Client: The target is the KH-like domain of the GTPase Der from Francisella tularensis subsp. holarctica: KKITTADATRLMQLAVEAHSPPMVGKFRIKLKYAHVGGHNPPVIVIHGNQVSRLPNSYKRYLENFFREALDFRGTPIVFEFKQSE

The starting antibody Fv is: VH: QVQLVQSGAEVKKPGASVKVSCKASGYNILAYNMHWVRQAPGQGLEWMGRIGNLLDEPKYAPRLQDRVTMTRDTSTSTVYMELSSLRSEDTAVYYCARQRHSSLDYWGQGTTVTVSS VL: DVVMTQSPLSLPVTLGQPASISCKSSQSLLLSDGRTYLNWFQQRPGQSPRRLIYWASNRASGVPDRFSGSGSGTDFTLKISRVEAEDVGVYYCMQSVQTPFTFGQGTRLEIK

A model of the two together, with the target as the first chain:
């Protein structure tokens, strides 16, 4: 299963559309794009503003959303969240 | 709320085709796989196949793969299942169901297809 | 294909008493992610199936806590701690470890 940056970003956008990140204090967390960052295991890298503030429950929501969409049953997937400049 | 609303009952002759629709609301159909499951009168459930999300190709049960086609129209949020070369044993209630947790979390109300000569 | 075998196929139960339904798979439903891909559905008379349990033991939202799932590997059980009138129907297990997804034959639960 090959995943381009455009596809990963589109999946991320669909996840946000379904359930937006919560505000943390007065800060709006914005997810900007996603891409594949490695193999064996697959690594999905999500970039955005204020991502260090994401609750663990929302990170789990994103991970589960990607696992369902990519239909990776039984395959470990690593997720990384990176601050954009 | 997630809701799956299917098209109405159909009566067909052997050899015809049927196309059942499943209109989804409350979520984006590109994000989740949609499955079709049928149930012949008085019988159990039989998985027919699924249409994948934006990246995946459809997958069909091997017994049906020569006769079934699943498609979608994102502009109307609708998934379709078409079964061709109908036989009397295709008489069943046809359900669409959304995949979540590698399971089927929401089901349509069902569409009765009757194949009789 | 993974074969799913349910027992009993018919289960008469007295209101308020427990019920237990067995499901066996022809191969393990546990994958390397630590999850067990066994699902339970309820189909009330004249209705669409409704999800009860996913990942063998996780109760779906809105499902009463009298329903519980257990088991591992190839042997699974759905339990209803106290059967109520609205529990009448047919119960199906389903594996989702691989396509084609396959169901057990169903267990008809009736109030005697």
């Amino acid at each position: 299963k090959k995943i381009t940056t455009a596809d990963a970003t589109r999946l991320m956008q669909l996840a946000v559309e379904a359930h937006s990140p919560p505000m943390v204090g007065k800060f709006r967390i914005k997810l900007k794009y996603a891409h594949v960052g490695g193999h064996n295991p697959p690594v999905i890298v999500i970039h955005g503003n204020q991502v260090s503030r994401l609750p663990n429950s929302y990170k789990r929501y994103l991970e589960n959303f990607f696992r369902e969409a990519l239909d990776f049953r039984g395959t470990p997937i690593v997720f990384e969240f990176k601050q954009s400049e | 709320q997630v809701q799956l609303v299917q098209s109405g009952a159909e009566v067909k002759k052997p050899g015809a085709s049927v196309k059942v629709s499943c209109k989804a609301s409350g979520y984006n159909i590109l994000a989740y796989n949609m499955h079709w499951v049928r149930q012949a009168p008085g019988q159990g459930l039989e998985w027919m196949g699924r249409i994948g999300n934006l990246l995946d190709e459809p997958k069909y049960a091997p017994r049906l793969q020569d006769r079934v086609t699943m498609t979608r129209d994102t502009s109307t949020s609708t998934v379709y299942m078409e079964l061709s070369s109908l036989r009397s044993e295709d008489t069943a209630v046809y359900y669409c169901a959304r995949q979540r947790h590698s399971s089927l979390d929401y089901w349509g109300q069902g569409t009765t297809v009757t194949v009789s000569s | 294909d993974v074969v799913m075998t349910q027992s009993p196929l018919s289960l008469p139960v007295t209101l308020g008493q427990p019920a237990s339904i067995s499901c066996k798979s022809s191969q393990s439903l546990l994958l390397s992610d630590g999850r067990t891909y066994l699902n339970w559905f309820q189909q009330r008379p004249g209705q669409s199936p409704r999800r009860l349990i996913y990942w063998a033991s996780n109760r779906a939202s809105g499902v009463p806590d009298r329903f519980s799932g257990s088991g591992s590997g190839t042997d699974f059980t759905l339990k209803i701690s106290r059967v109520e009138a609205e529990d009448v129907g047919v119960y199906y297990c389903m594996q989702s470890v691989q396509t084609p997804f396959t169901f057990g034959q169903g267990t008809r639960l009736e109030i005697k």

Where do they meet?

Consultant: Numbering each chain sequentially, heavy-chain loops cover the target's helical surface around L14, F65 and E68, and reach its loop residue D71. Light-chain loops meet target R73 and G74. All structures, and all verdicts on whether binding rises, falls or holds, are computed rather than measured.

Client: Would heavy-chain S to D at position 102 make it bind any differently?

Consultant: Yes, far more strongly, by prediction. This CDR-H3 residue keeps its backbone hydrogen bond to target E68 and now rests against E68 instead of R73. Elsewhere, heavy-chain K59 gains a salt bridge to target D71, and hydrophobic contacts shift. Placing an acid beside E68 should be unfavorable, so the benefit may come from the wider rearrangement. This mutant becomes the working design.

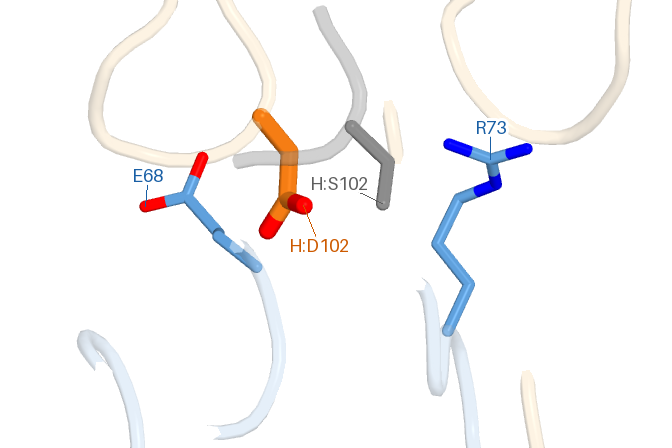
Heavy-chain S to D at position 102, with the old side chain gray, the new one orange, and target E68 and R73 blue. Throughout, dashed lines are the polar contacts of just the one model drawn; the text goes by what most predictions agree on, which may be fewer bonds.

Client: Summarise the effect of heavy-chain I to V at position 29 with G to L at position 52.

Consultant: Enhanced predicted binding. Position 29 makes no lasting contact either way. In CDR-H2, L52 lies against target D71, where glycine had no side chain to offer, and heavy-chain N33 gains a hydrogen bond to the target's E68 backbone. Filling space plausibly helps, though neither mutation is tested alone. Both carry forward.

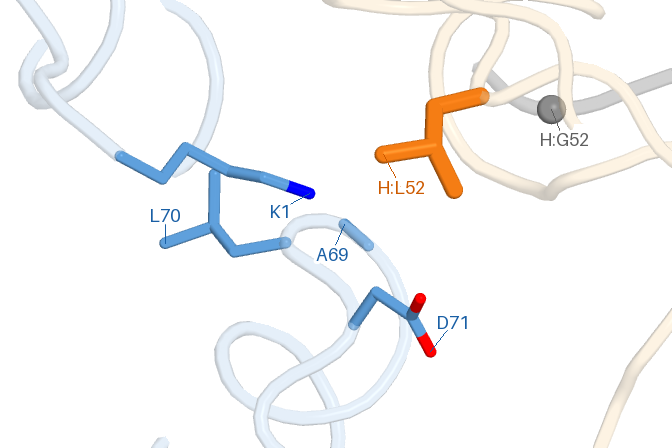
Heavy-chain G to L at position 52, with target K1, A69, L70 and D71.

Client: Rank light-chain R to N at position 35 plus W to D at position 55 against the working design.

Consultant: They look equivalent in the predictions. Light-chain R35 gives up a hydrogen bond to target N64 and packing against R67, perhaps offset by removing its positive charge from beside R67. Light-chain W55 only grazes those residues, and aspartate loses touch. Neither mutation is kept.

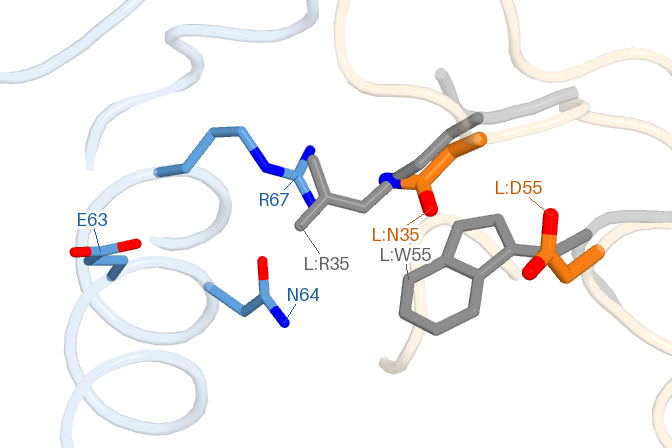
Light-chain R to N at position 35 and W to D at position 55, with target E63, N64 and R67.

Client: Should I avoid heavy-chain L to I at position 30 with light-chain V to I at position 97?

Consultant: Not necessarily; the pair is predicted to be neutral. Heavy-chain I30 sits more firmly against target L14, while light-chain 97 still just brushes target R73. These conservative swaps preserve the chemistry, and the working design stays.

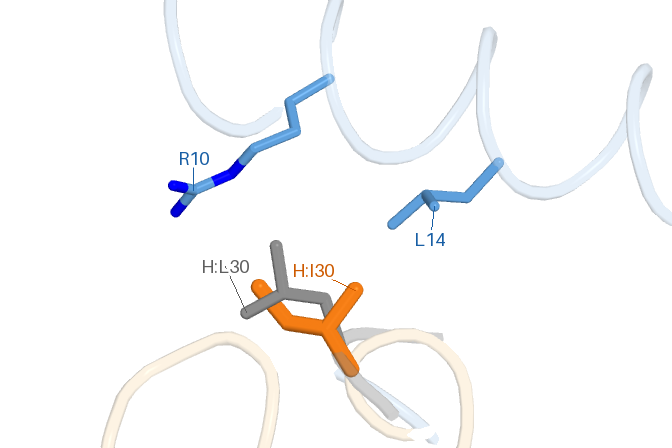
Heavy-chain L to I at position 30, with target R10 and L14.

Client: Would heavy-chain A to D at position 31 with Q to N at position 99 change binding?

Consultant: Yes, it is predicted to be far weaker. Heavy-chain A31 nestles against target L14 and F65; aspartate keeps only F65, and neighboring heavy-chain N28 and Y32 lose their packing there. Position 99 hydrogen-bonds to target E68 either way. A charge against a hydrophobic patch is the likely problem, although the shorter amide could contribute. Both are dropped.

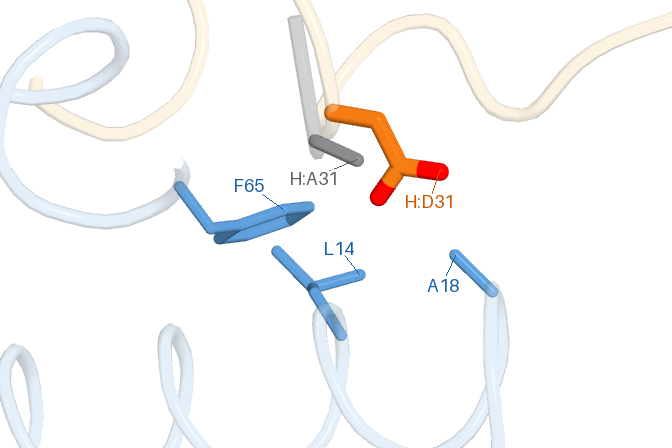
Heavy-chain A to D at position 31, with target L14, A18 and F65.

Client: What follows from heavy-chain A to G at position 31 with light-chain T to D at position 99?

Consultant: Stronger computed binding. Glycine only skims target L14, F65 and A69, while light-chain D99 turns a glancing contact with target R73 into a salt bridge. Either the charge pairing or extra room for CDR-H1 could explain the gain. Both join the working design.

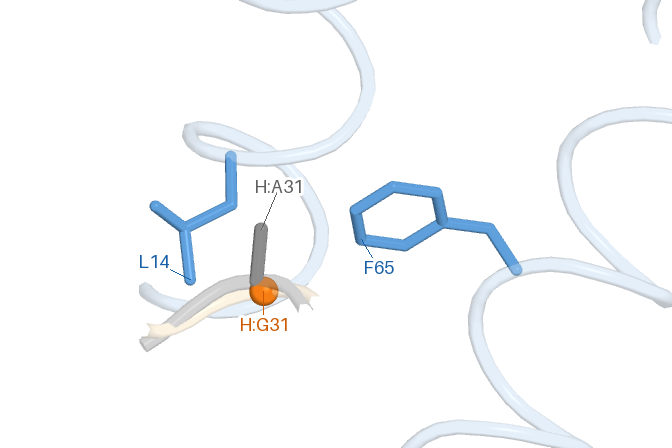
Heavy-chain A to G at position 31, with target L14 and F65.

Client: Which binds more strongly, the working design or a mutant with heavy-chain L to W at position 30 and L to Y at position 52?

Consultant: The working design, by a large predicted margin. W30 keeps target L14 but loses R10, while Y52 stays against target D71 and adds a hydrogen bond. Those contacts hardly explain such a drop; one or both rings may be too bulky. Neither is kept.

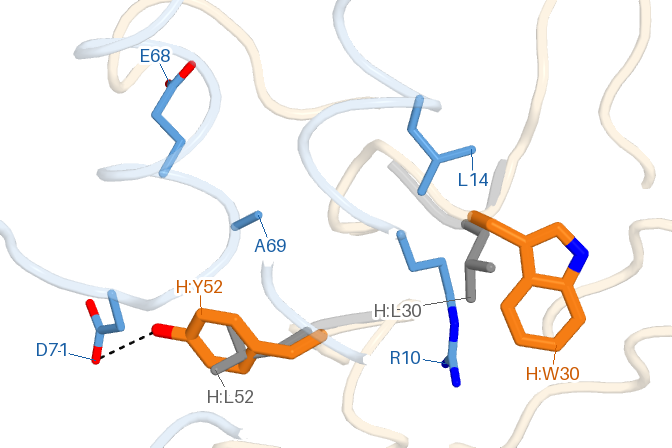
Heavy-chain L to W at position 30 and L to Y at position 52, with target R10, L14, E68, A69 and D71.

Client: Is light-chain S to E at position 96 one to avoid?

Consultant: Not necessarily; modelled binding holds steady. A faint contact with target R73 becomes a backbone hydrogen bond, but the new acid forms no salt bridge. Serine stays.

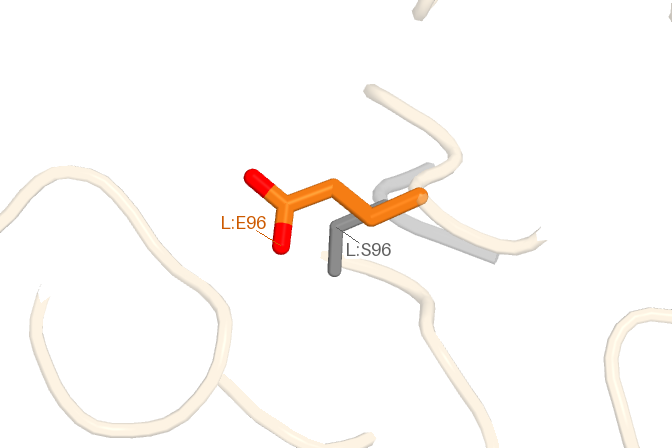
Light-chain S to E at position 96, with no target residue near enough to draw.

Client: Would light-chain F to T at position 101 make a difference?

Consultant: Essentially none to predicted binding. The ring only grazes target R73, and threonine makes no steady contact, so there seems little to lose. The working design is unchanged.

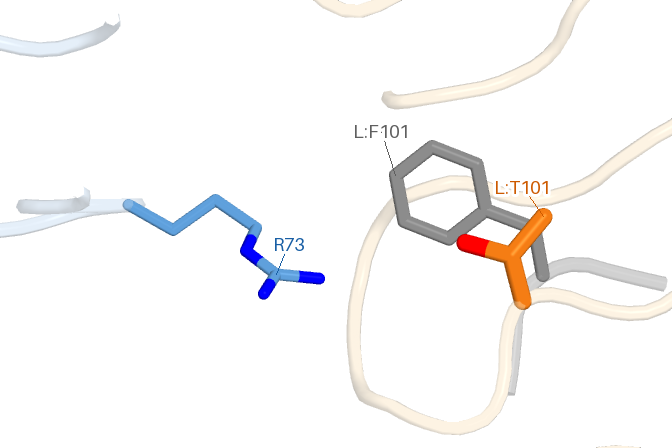
Light-chain F to T at position 101, with target R73.

Client: Sum up heavy-chain N to R at position 28 with light-chain W to S at position 55.

Consultant: Unaltered predicted binding. Arginine stays against target L14 and replaces a hydrogen bond to E17 with a salt bridge, while serine loses tryptophan's contact with target N64. The effects may cancel, or both may be small. Neither is adopted.

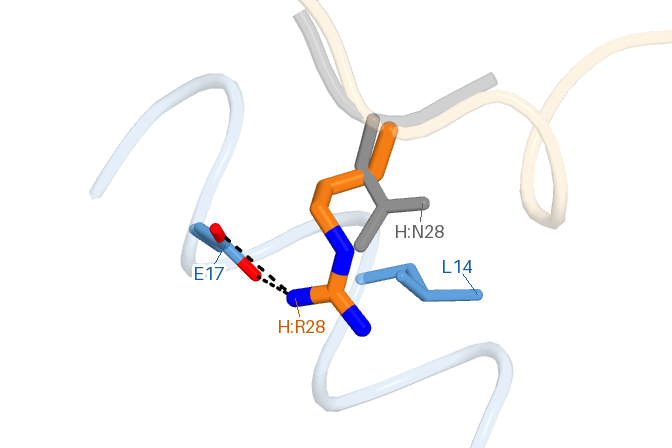
Heavy-chain N to R at position 28, with target L14 and E17.

Client: How does heavy-chain R to L at position 100 with light-chain L to N at position 31 rank?

Consultant: Level with the working design, as computed. Heavy-chain 100 only skirts the target either way. Light-chain N31 loosens the packing against target R73 and G74, while light-chain D33 gains a possibly compensating salt bridge to target R67. The mutant is set aside.

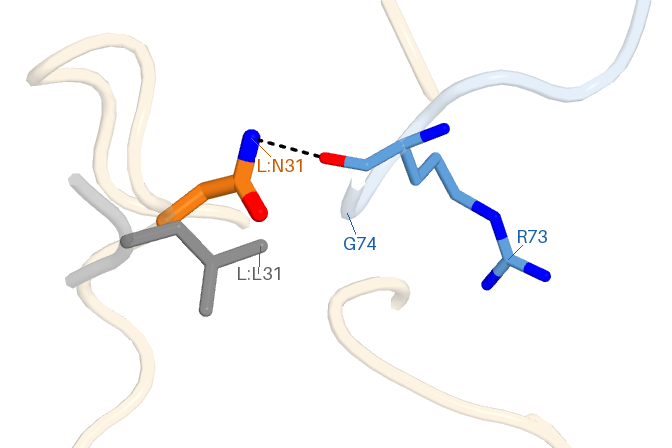
Light-chain L to N at position 31, with target R73 and G74.

Client: Should light-chain L to E at position 31 be avoided?

Consultant: Not necessarily; the prediction is neutral. Glutamate keeps contact with target G74 but loses R73, despite their opposite charges. Leucine seems dispensable here, though it remains.

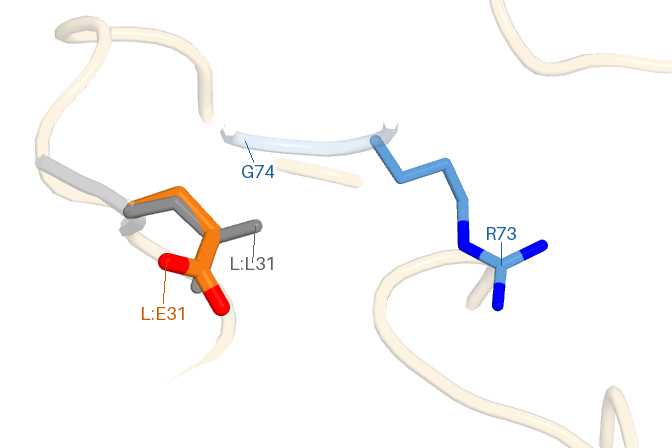
Light-chain L to E at position 31, with target R73 and G74.

Client: Would heavy-chain R to L at position 100 with light-chain D to T at position 99 alter binding?

Consultant: No, it is expected to stay much the same. Heavy-chain 100 remains peripheral. The light-chain salt bridge to target R73 disappears, but heavy-chain R50 no longer sits near that like charge, and heavy-chain E57 pairs with target K1. This hints that heavy-chain G31 matters in the earlier gain, without isolating it. The working design stands.

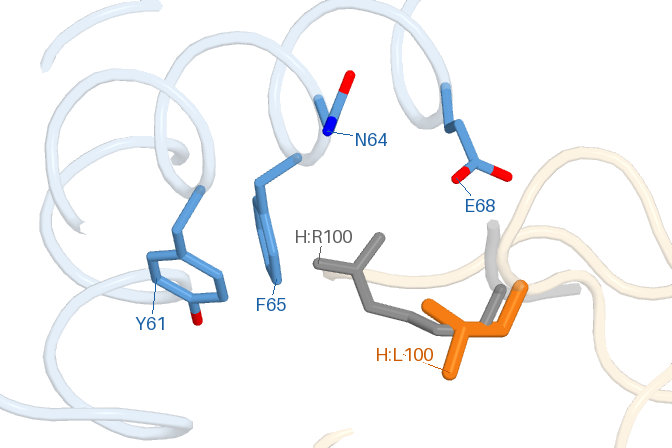
Heavy-chain R to L at position 100, with target Y61, N64, F65 and E68.

Client: What is the consequence of light-chain V to E at position 97?

Consultant: Unchanged modelled binding. Both residues hydrogen-bond to target R73 through the backbone, which probably makes the side chain secondary. Valine stays.

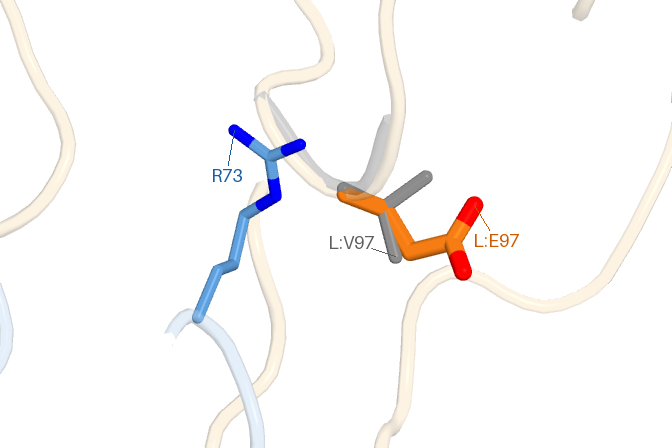
Light-chain V to E at position 97, with target R73.

Client: Rank light-chain D to H at position 33 plus V to Y at position 97 against the working design.

Consultant: Neither is predicted to be stronger. Histidine loses aspartate's contact with target G74, apparently a minor one, while tyrosine preserves the backbone bond to target R73. Neither mutation is kept.

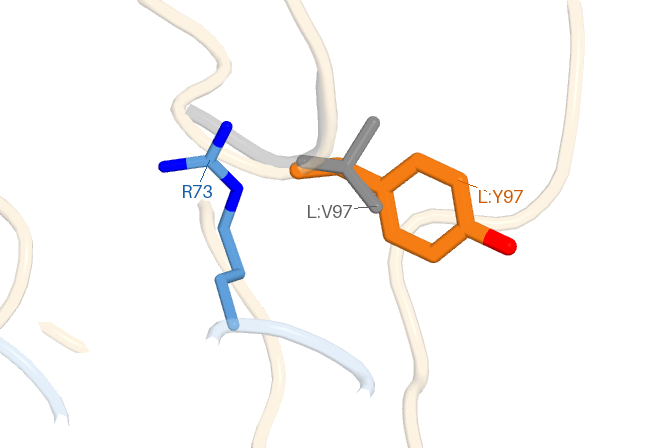
Light-chain V to Y at position 97, with target R73.

Client: Which design comes out best?

Consultant: The one with heavy-chain V29, G31, L52 and D102 and light-chain D99. It is predicted to bind far better than the start, with a confidently modelled interface: VH: QVQLVQSGAEVKKPGASVKVSCKASGYNVLGYNMHWVRQAPGQGLEWMGRILNLLDEPKYAPRLQDRVTMTRDTSTSTVYMELSSLRSEDTAVYYCARQRHDSLDYWGQGTTVTVSS VL: DVVMTQSPLSLPVTLGQPASISCKSSQSLLLSDGRTYLNWFQQRPGQSPRRLIYWASNRASGVPDRFSGSGSGTDFTLKISRVEAEDVGVYYCMQSVQDPFTFGQGTRLEIK

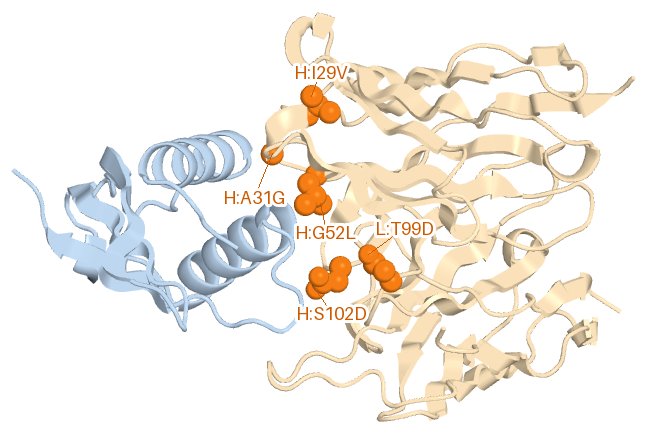
The final complex, with the target pale blue, the binder pale orange and side chains that differ from the start as orange spheres.

Client: So what does this target want?

Consultant: The predictions favor aspartate at heavy-chain 102, the only mutation to bring a gain alone; in the final model it forms a salt bridge with target R67. Heavy-chain N33, Q99, H101 and D102 surround target E68 with hydrogen bonds, while heavy-chain R50 pairs with target D71. Leucines suit heavy-chain 30 and 54, against the target's R10 helix, and 52, beside D71. Heavy-chain 31, facing target L14 and F65, appears best tiny and uncharged.

Light-chain Y37, V97 and D99 hold target R73, but this side tolerates many substitutions, and extra acids bring no reliable benefit. The combinations to avoid are both heavy-chain: aspartate at 31 with asparagine at 99, and large aromatics at 30 and 52 together.